Biochemist: The target is UPF0235 protein DMG21_15615 from an Acidobacteriota bacterium, possibly just one domain of it: MTDFRIEGKNLTFWVTVKPKSSRERLSTSSSGELCLAVHAPPVEGLANQACVRLLAESLGLPKNSIAIVAGRRSRRKLIRISGNACAGALSKLKALAGEGRSNR

The starting design is a 73-residue minibinder: GSEEPLSAAEREEQIEIMVEYFMYRNGYSESDEPELLKIAIKMTAKRPIKRPYTIAELDAWAAEMKKEVAKAQ

Where do they meet?

Structural biologist: On target strands bearing R5, E7, W14, V69, A70, R76, L78 and R80, and along the loop from G71 to R75. The binder mainly presents its first and third helices and the loop preceding the third. All structures and outcomes here are computed, not measured.

Biochemist: What does E16R do in the binder's first helix?

Structural biologist: E16 forms a salt bridge with target R73. The change is predicted to be neutral, so the parent sequence stays. R16 puts two positive charges close together, which suggests this pairing matters little.

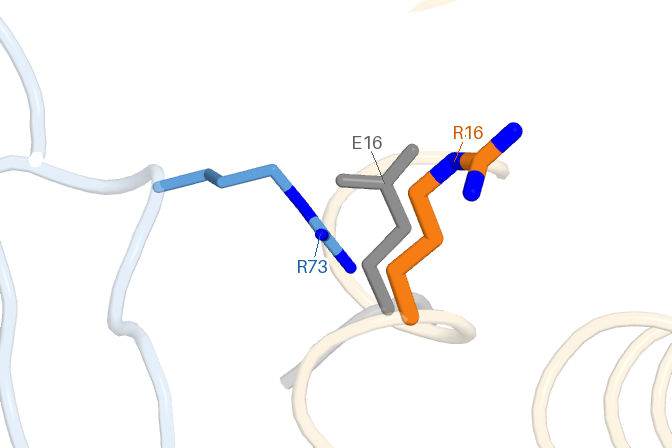
E16R beside target R73, with the old side chain gray, the new one orange and target residues blue. In every panel, a dashed line is a polar contact in that particular model; a bond that most other predictions lack is treated as absent in the text.

Biochemist: And Y24I, along the same helix?

Structural biologist: Y24 rests against target V69 and R80. Computed binding goes down sharply. Isoleucine keeps V69 but loses R80, probably because it lacks the ring's reach and its flat face for arginine to lie on.

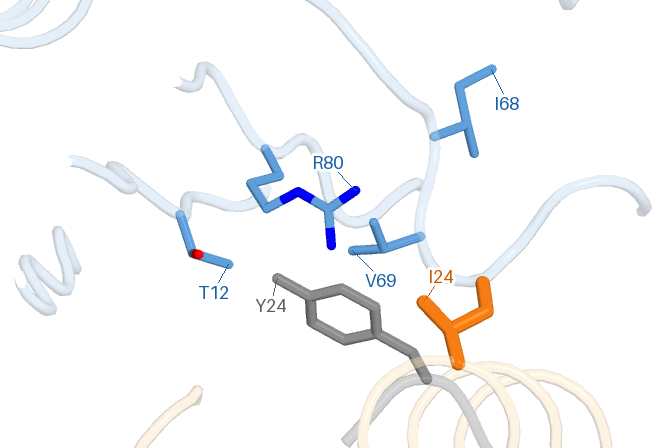
Y24I with target T12, I68, V69 and R80.

Biochemist: What about P52A, in the loop before the third helix?

Structural biologist: P52 sits against target R76. The mutant comes out ahead in the prediction and becomes the parent sequence. Alanine still touches R76, while binder I17 loses contact with target W14 and S74. The contacts don't explain the gain, though a smaller, less constrained residue may let the loop settle better.

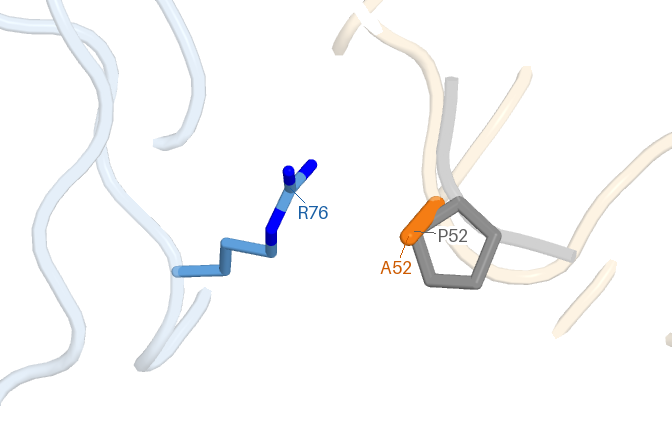
P52A with target R76.

Biochemist: How does E12L fare?

Structural biologist: E12, in the first helix, has no lasting contact with the target. Predicted binding is unchanged. Leucine finds no partner either, so the added hydrophobic surface apparently goes unused.

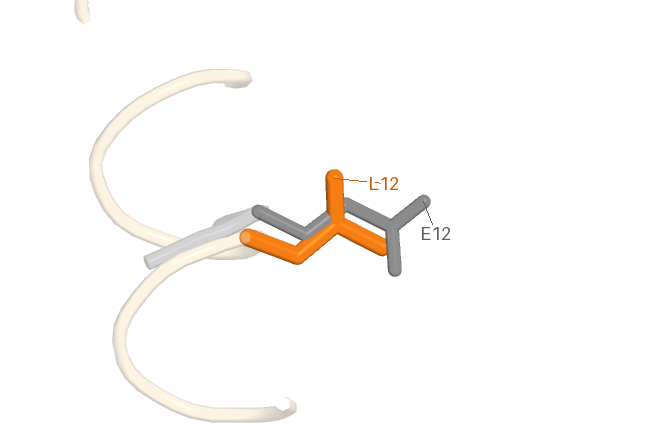
E12L, with no target residue near enough to draw.

Biochemist: Back in the loop, what happens with Y53P?

Structural biologist: Y53 makes backbone hydrogen bonds with target W14 and R76. This change is predicted to be deleterious. The bond to W14 survives, but the one to R76 goes. Replacing tyrosine may disturb the loop's alignment, and proline also has no backbone NH to donate.

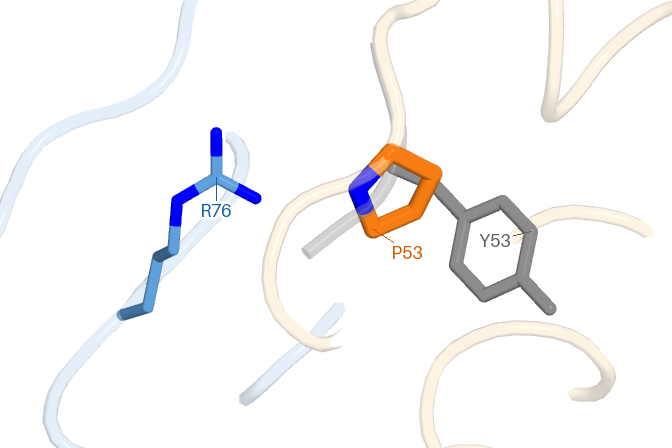
Y53P with target R76.

Biochemist: And its neighbor, with T54S?

Structural biologist: T54 only grazes target D3 and W14. Computed binding holds steady. Serine brushes the same pair, so threonine's extra methyl seems dispensable.

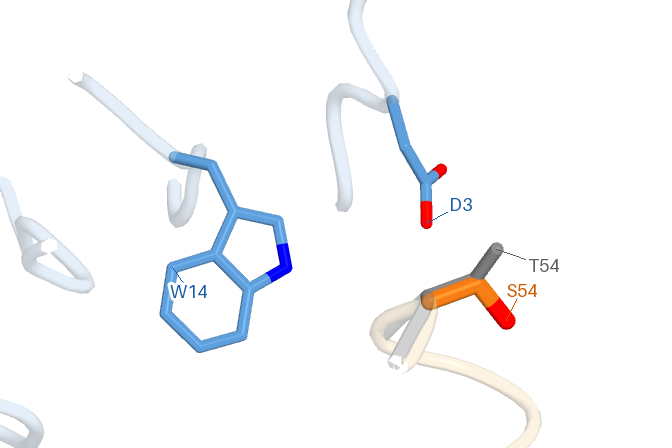
T54S with target D3 and W14.

Biochemist: What does L58T do in the third helix?

Structural biologist: L58 lies against target W14. Predicted binding is greatly reduced. Threonine hardly reaches the indole ring. Being shorter and more polar, it probably leaves a hydrophobic surface poorly covered, and it is less suited to a helix too.

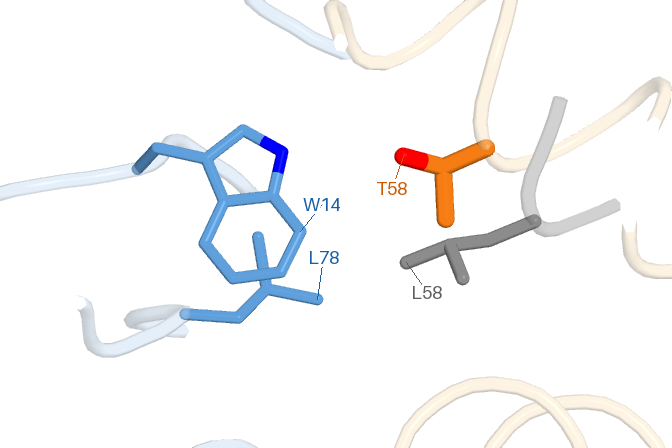
L58T with target W14 and L78.

Biochemist: How about K38A, in the second helix?

Structural biologist: K38 makes no consistent target contact. The mutant comes out level in the prediction. Alanine makes none either, and the lost positive charge seems unimportant here.

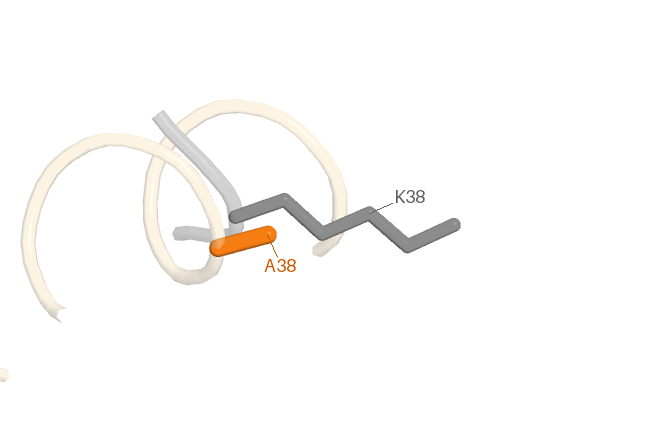
K38A, with no target residue within drawing range.

Biochemist: What if position 52 takes valine, A52V?

Structural biologist: The parent's alanine touches target R76. Computed binding goes down, so alanine stays. Valine also touches R76, but binder Y53 loses its backbone bond to that residue. A branched side chain may crowd the loop, consistent with alanine also being favored over proline.

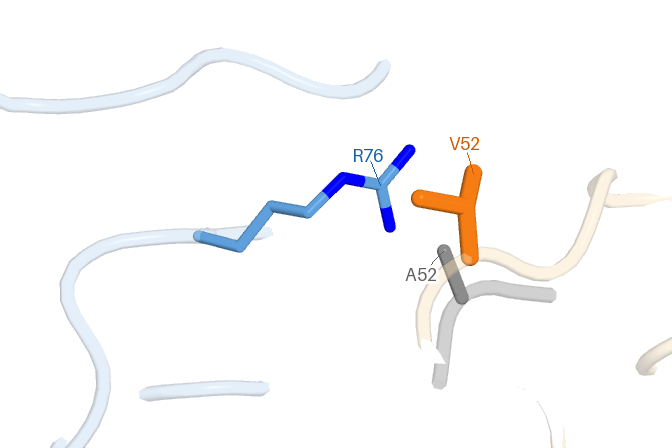
A52V with target R76.

Biochemist: And S2G, near the binder's N-terminus?

Structural biologist: S2 has no regular partner on the target. The prediction is neutral, and glycine stays unengaged too. Binder I17 regains target W14 and S74, but those contacts come and go across mutants with very different outcomes, so they tell us little.

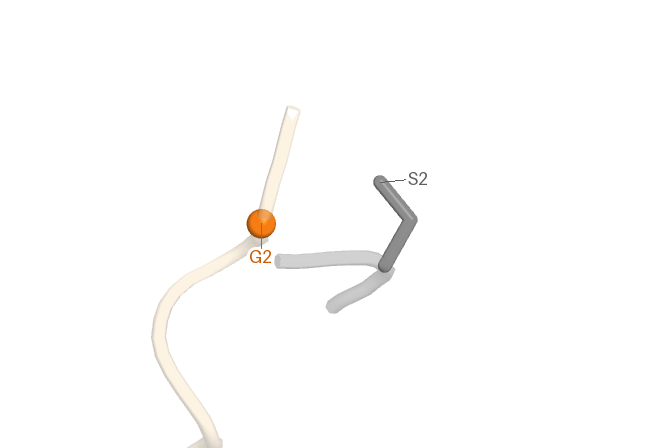
S2G, with the old binder laid onto the new pose and no target residue close enough to draw.

Biochemist: What about changing that isoleucine itself, I17Y?

Structural biologist: In the parent sequence, I17 nestles against target G71 from the first helix. The mutant comes out far behind in the prediction. The complex can't be modelled reliably, so tyrosine's contacts are unknown. Glycine allows a close approach to the target backbone, and a large ring may simply not fit.

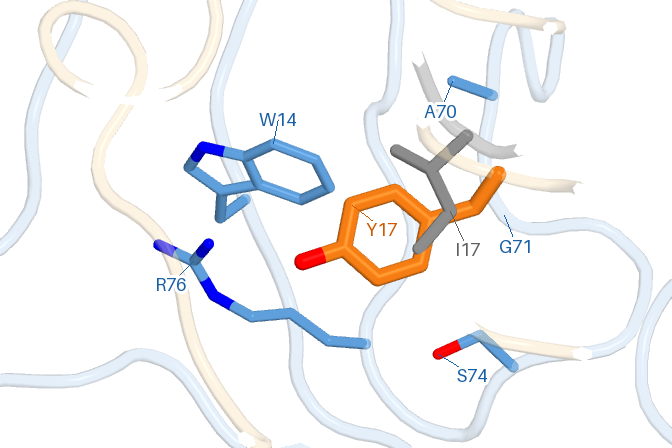
I17Y with target W14, A70, G71, S74 and R76.

Biochemist: One helical turn along, what does E20F do?

Structural biologist: E20 touches target A70, hydrogen-bonds to the backbone of G71 and forms a salt bridge with R72. Predicted binding is reduced. Phenylalanine keeps only the A70 contact. Its ring can replace neither polar interaction, which likely contributes to the loss.

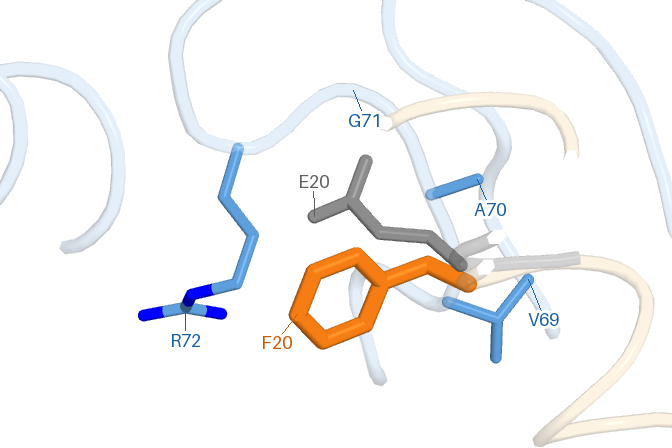
E20F with target V69, A70, G71 and R72.

Biochemist: And E20D?

Structural biologist: That shortens the same glutamate, the partner of target A70, G71 and R72, by one carbon. It is predicted to be deleterious. Yet aspartate keeps those interactions and adds packing and a backbone bond with R72, which also pairs with binder E33. The contacts don't account for the drop. Perhaps glutamate's length gives better geometry, or aspartate suits the helix less.

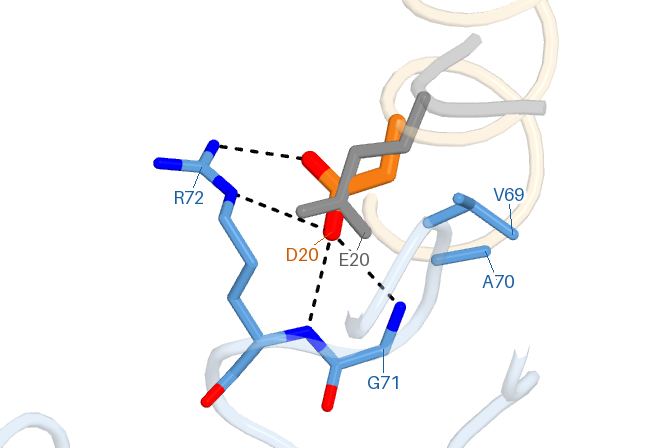
E20D with target V69, A70, G71 and R72.

Biochemist: What happens with W61F, in the third helix?

Structural biologist: W61 has no persistent contact with the target. Computed binding goes up, and this mutant becomes the parent sequence, carrying P52A/W61F. Phenylalanine doesn't engage the target either, so the interface offers no explanation. The smaller ring might fit better within the binder itself.

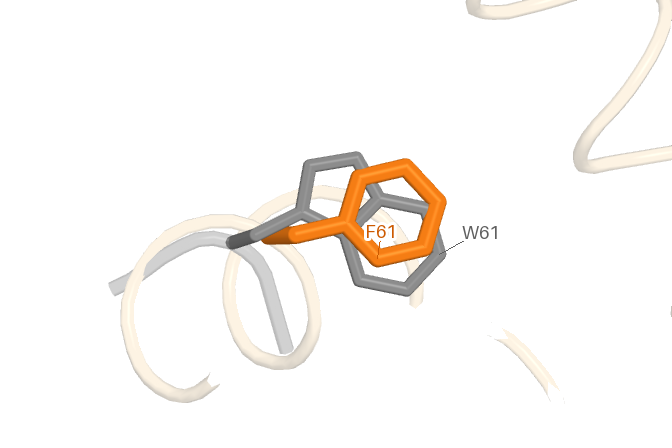
W61F, with no target residue near enough to show.

Biochemist: How does E16R behave in this background?

Structural biologist: E16 still pairs with target R73. Predicted binding is again unchanged. Arginine once more sits near a like charge without evident cost, perhaps because the side chains can move in solvent.

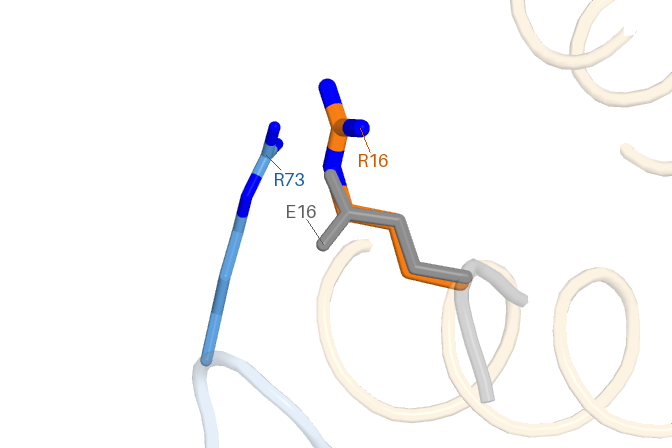
E16R with target R73.

Biochemist: And Y53P on this parent sequence?

Structural biologist: Y53 still has its backbone bonds to target W14 and R76. The change is predicted to be strongly deleterious. This time both bonds go, proline only skims those residues, and binder A52 loses its contact with R76. The loop seems to slip out of place.

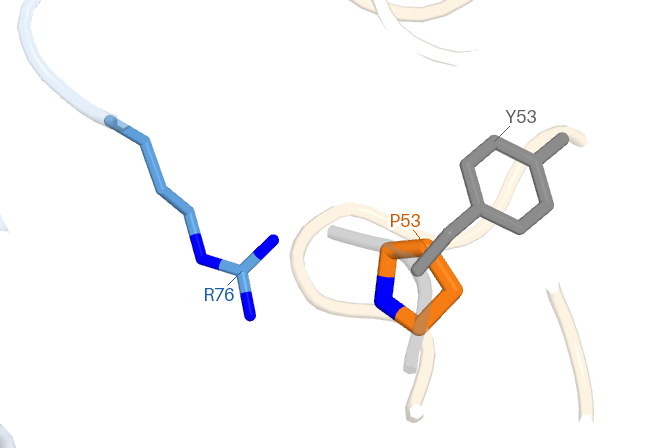
Y53P with target R76.

Biochemist: What does E20L do?

Structural biologist: Here E20 lies against target A70 and R72, with its bond to the G71 backbone and its salt bridge to R72. Computed binding goes down steeply. Leucine, like phenylalanine, retains only A70. Taken with aspartate, this suggests the site wants both glutamate's charge and its length.

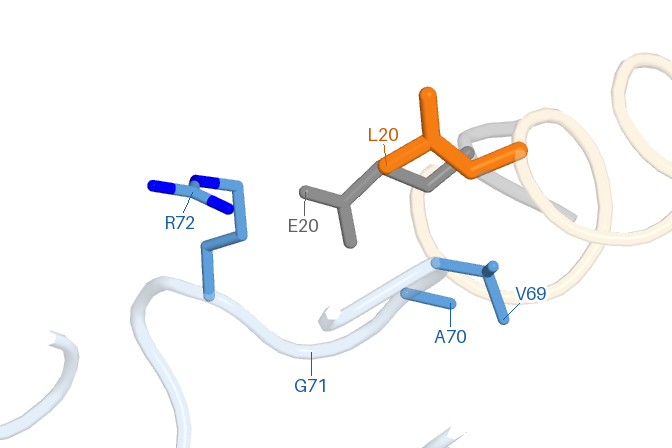
E20L with target V69, A70, G71 and R72.

Biochemist: What about Y53E?

Structural biologist: The tyrosine's backbone is bonded to target W14 and R76. This mutant falls well behind in the prediction. Glutamate loses both bonds and scarcely meets either residue, while binder A52 trades packing against R76 for a backbone bond to it. Glutamate has a backbone NH, so proline's lack of one can't be the whole story. The tyrosine side chain probably helps hold the loop in position.

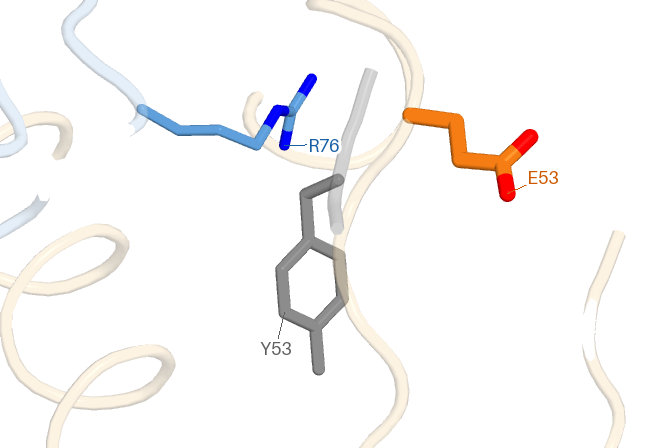
Y53E with target R76.

Biochemist: Which design is best overall?

Structural biologist: P52A/W61F, whose predicted binding is greatly improved over the start, with a confidently modelled interface: GSEEPLSAAEREEQIEIMVEYFMYRNGYSESDEPELLKIAIKMTAKRPIKRAYTIAELDAFAAEMKKEVAKAQ

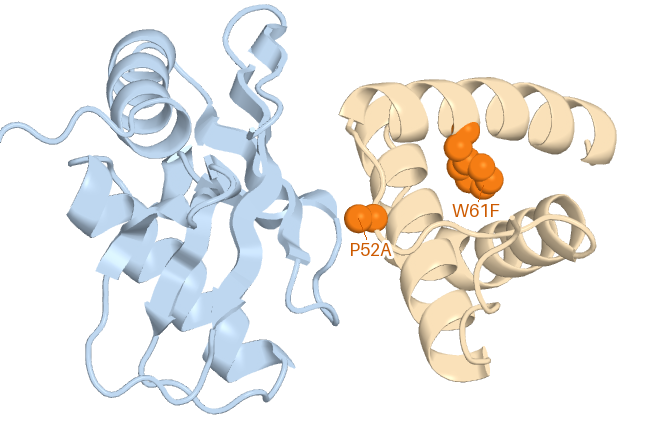
The final complex, with the target pale blue, the binder pale orange and the changed side chains as orange spheres.

Biochemist: So what does this target want from a binder?

Structural biologist: On the first helix, the predictions favor a compact hydrophobic I17 against target G71, glutamate at 20 for the G71 backbone and R72, and an aromatic Y24 spanning V69 and R80. In the loop they favor a small alanine at 52 beside target R76, and tyrosine at 53 with its backbone bonded to W14 and R76. In the third helix they favor leucine at 58 on target W14, and phenylalanine over tryptophan at 61, away from the interface.

Binder E13, Y21, R25, I55 and D59 also contact the target, but no mutant tests them. Positions 2, 12, 16, 38 and 54 tolerate the changes tried. The predictions argue against a bulky ring at 17, a shorter or hydrophobic residue at 20, isoleucine at 24, valine or proline at 52, proline or glutamate at 53, and a small polar side chain at 58. An acidic residue is not automatically favored just because the target is rich in arginine, since shape and placement appear to matter as well.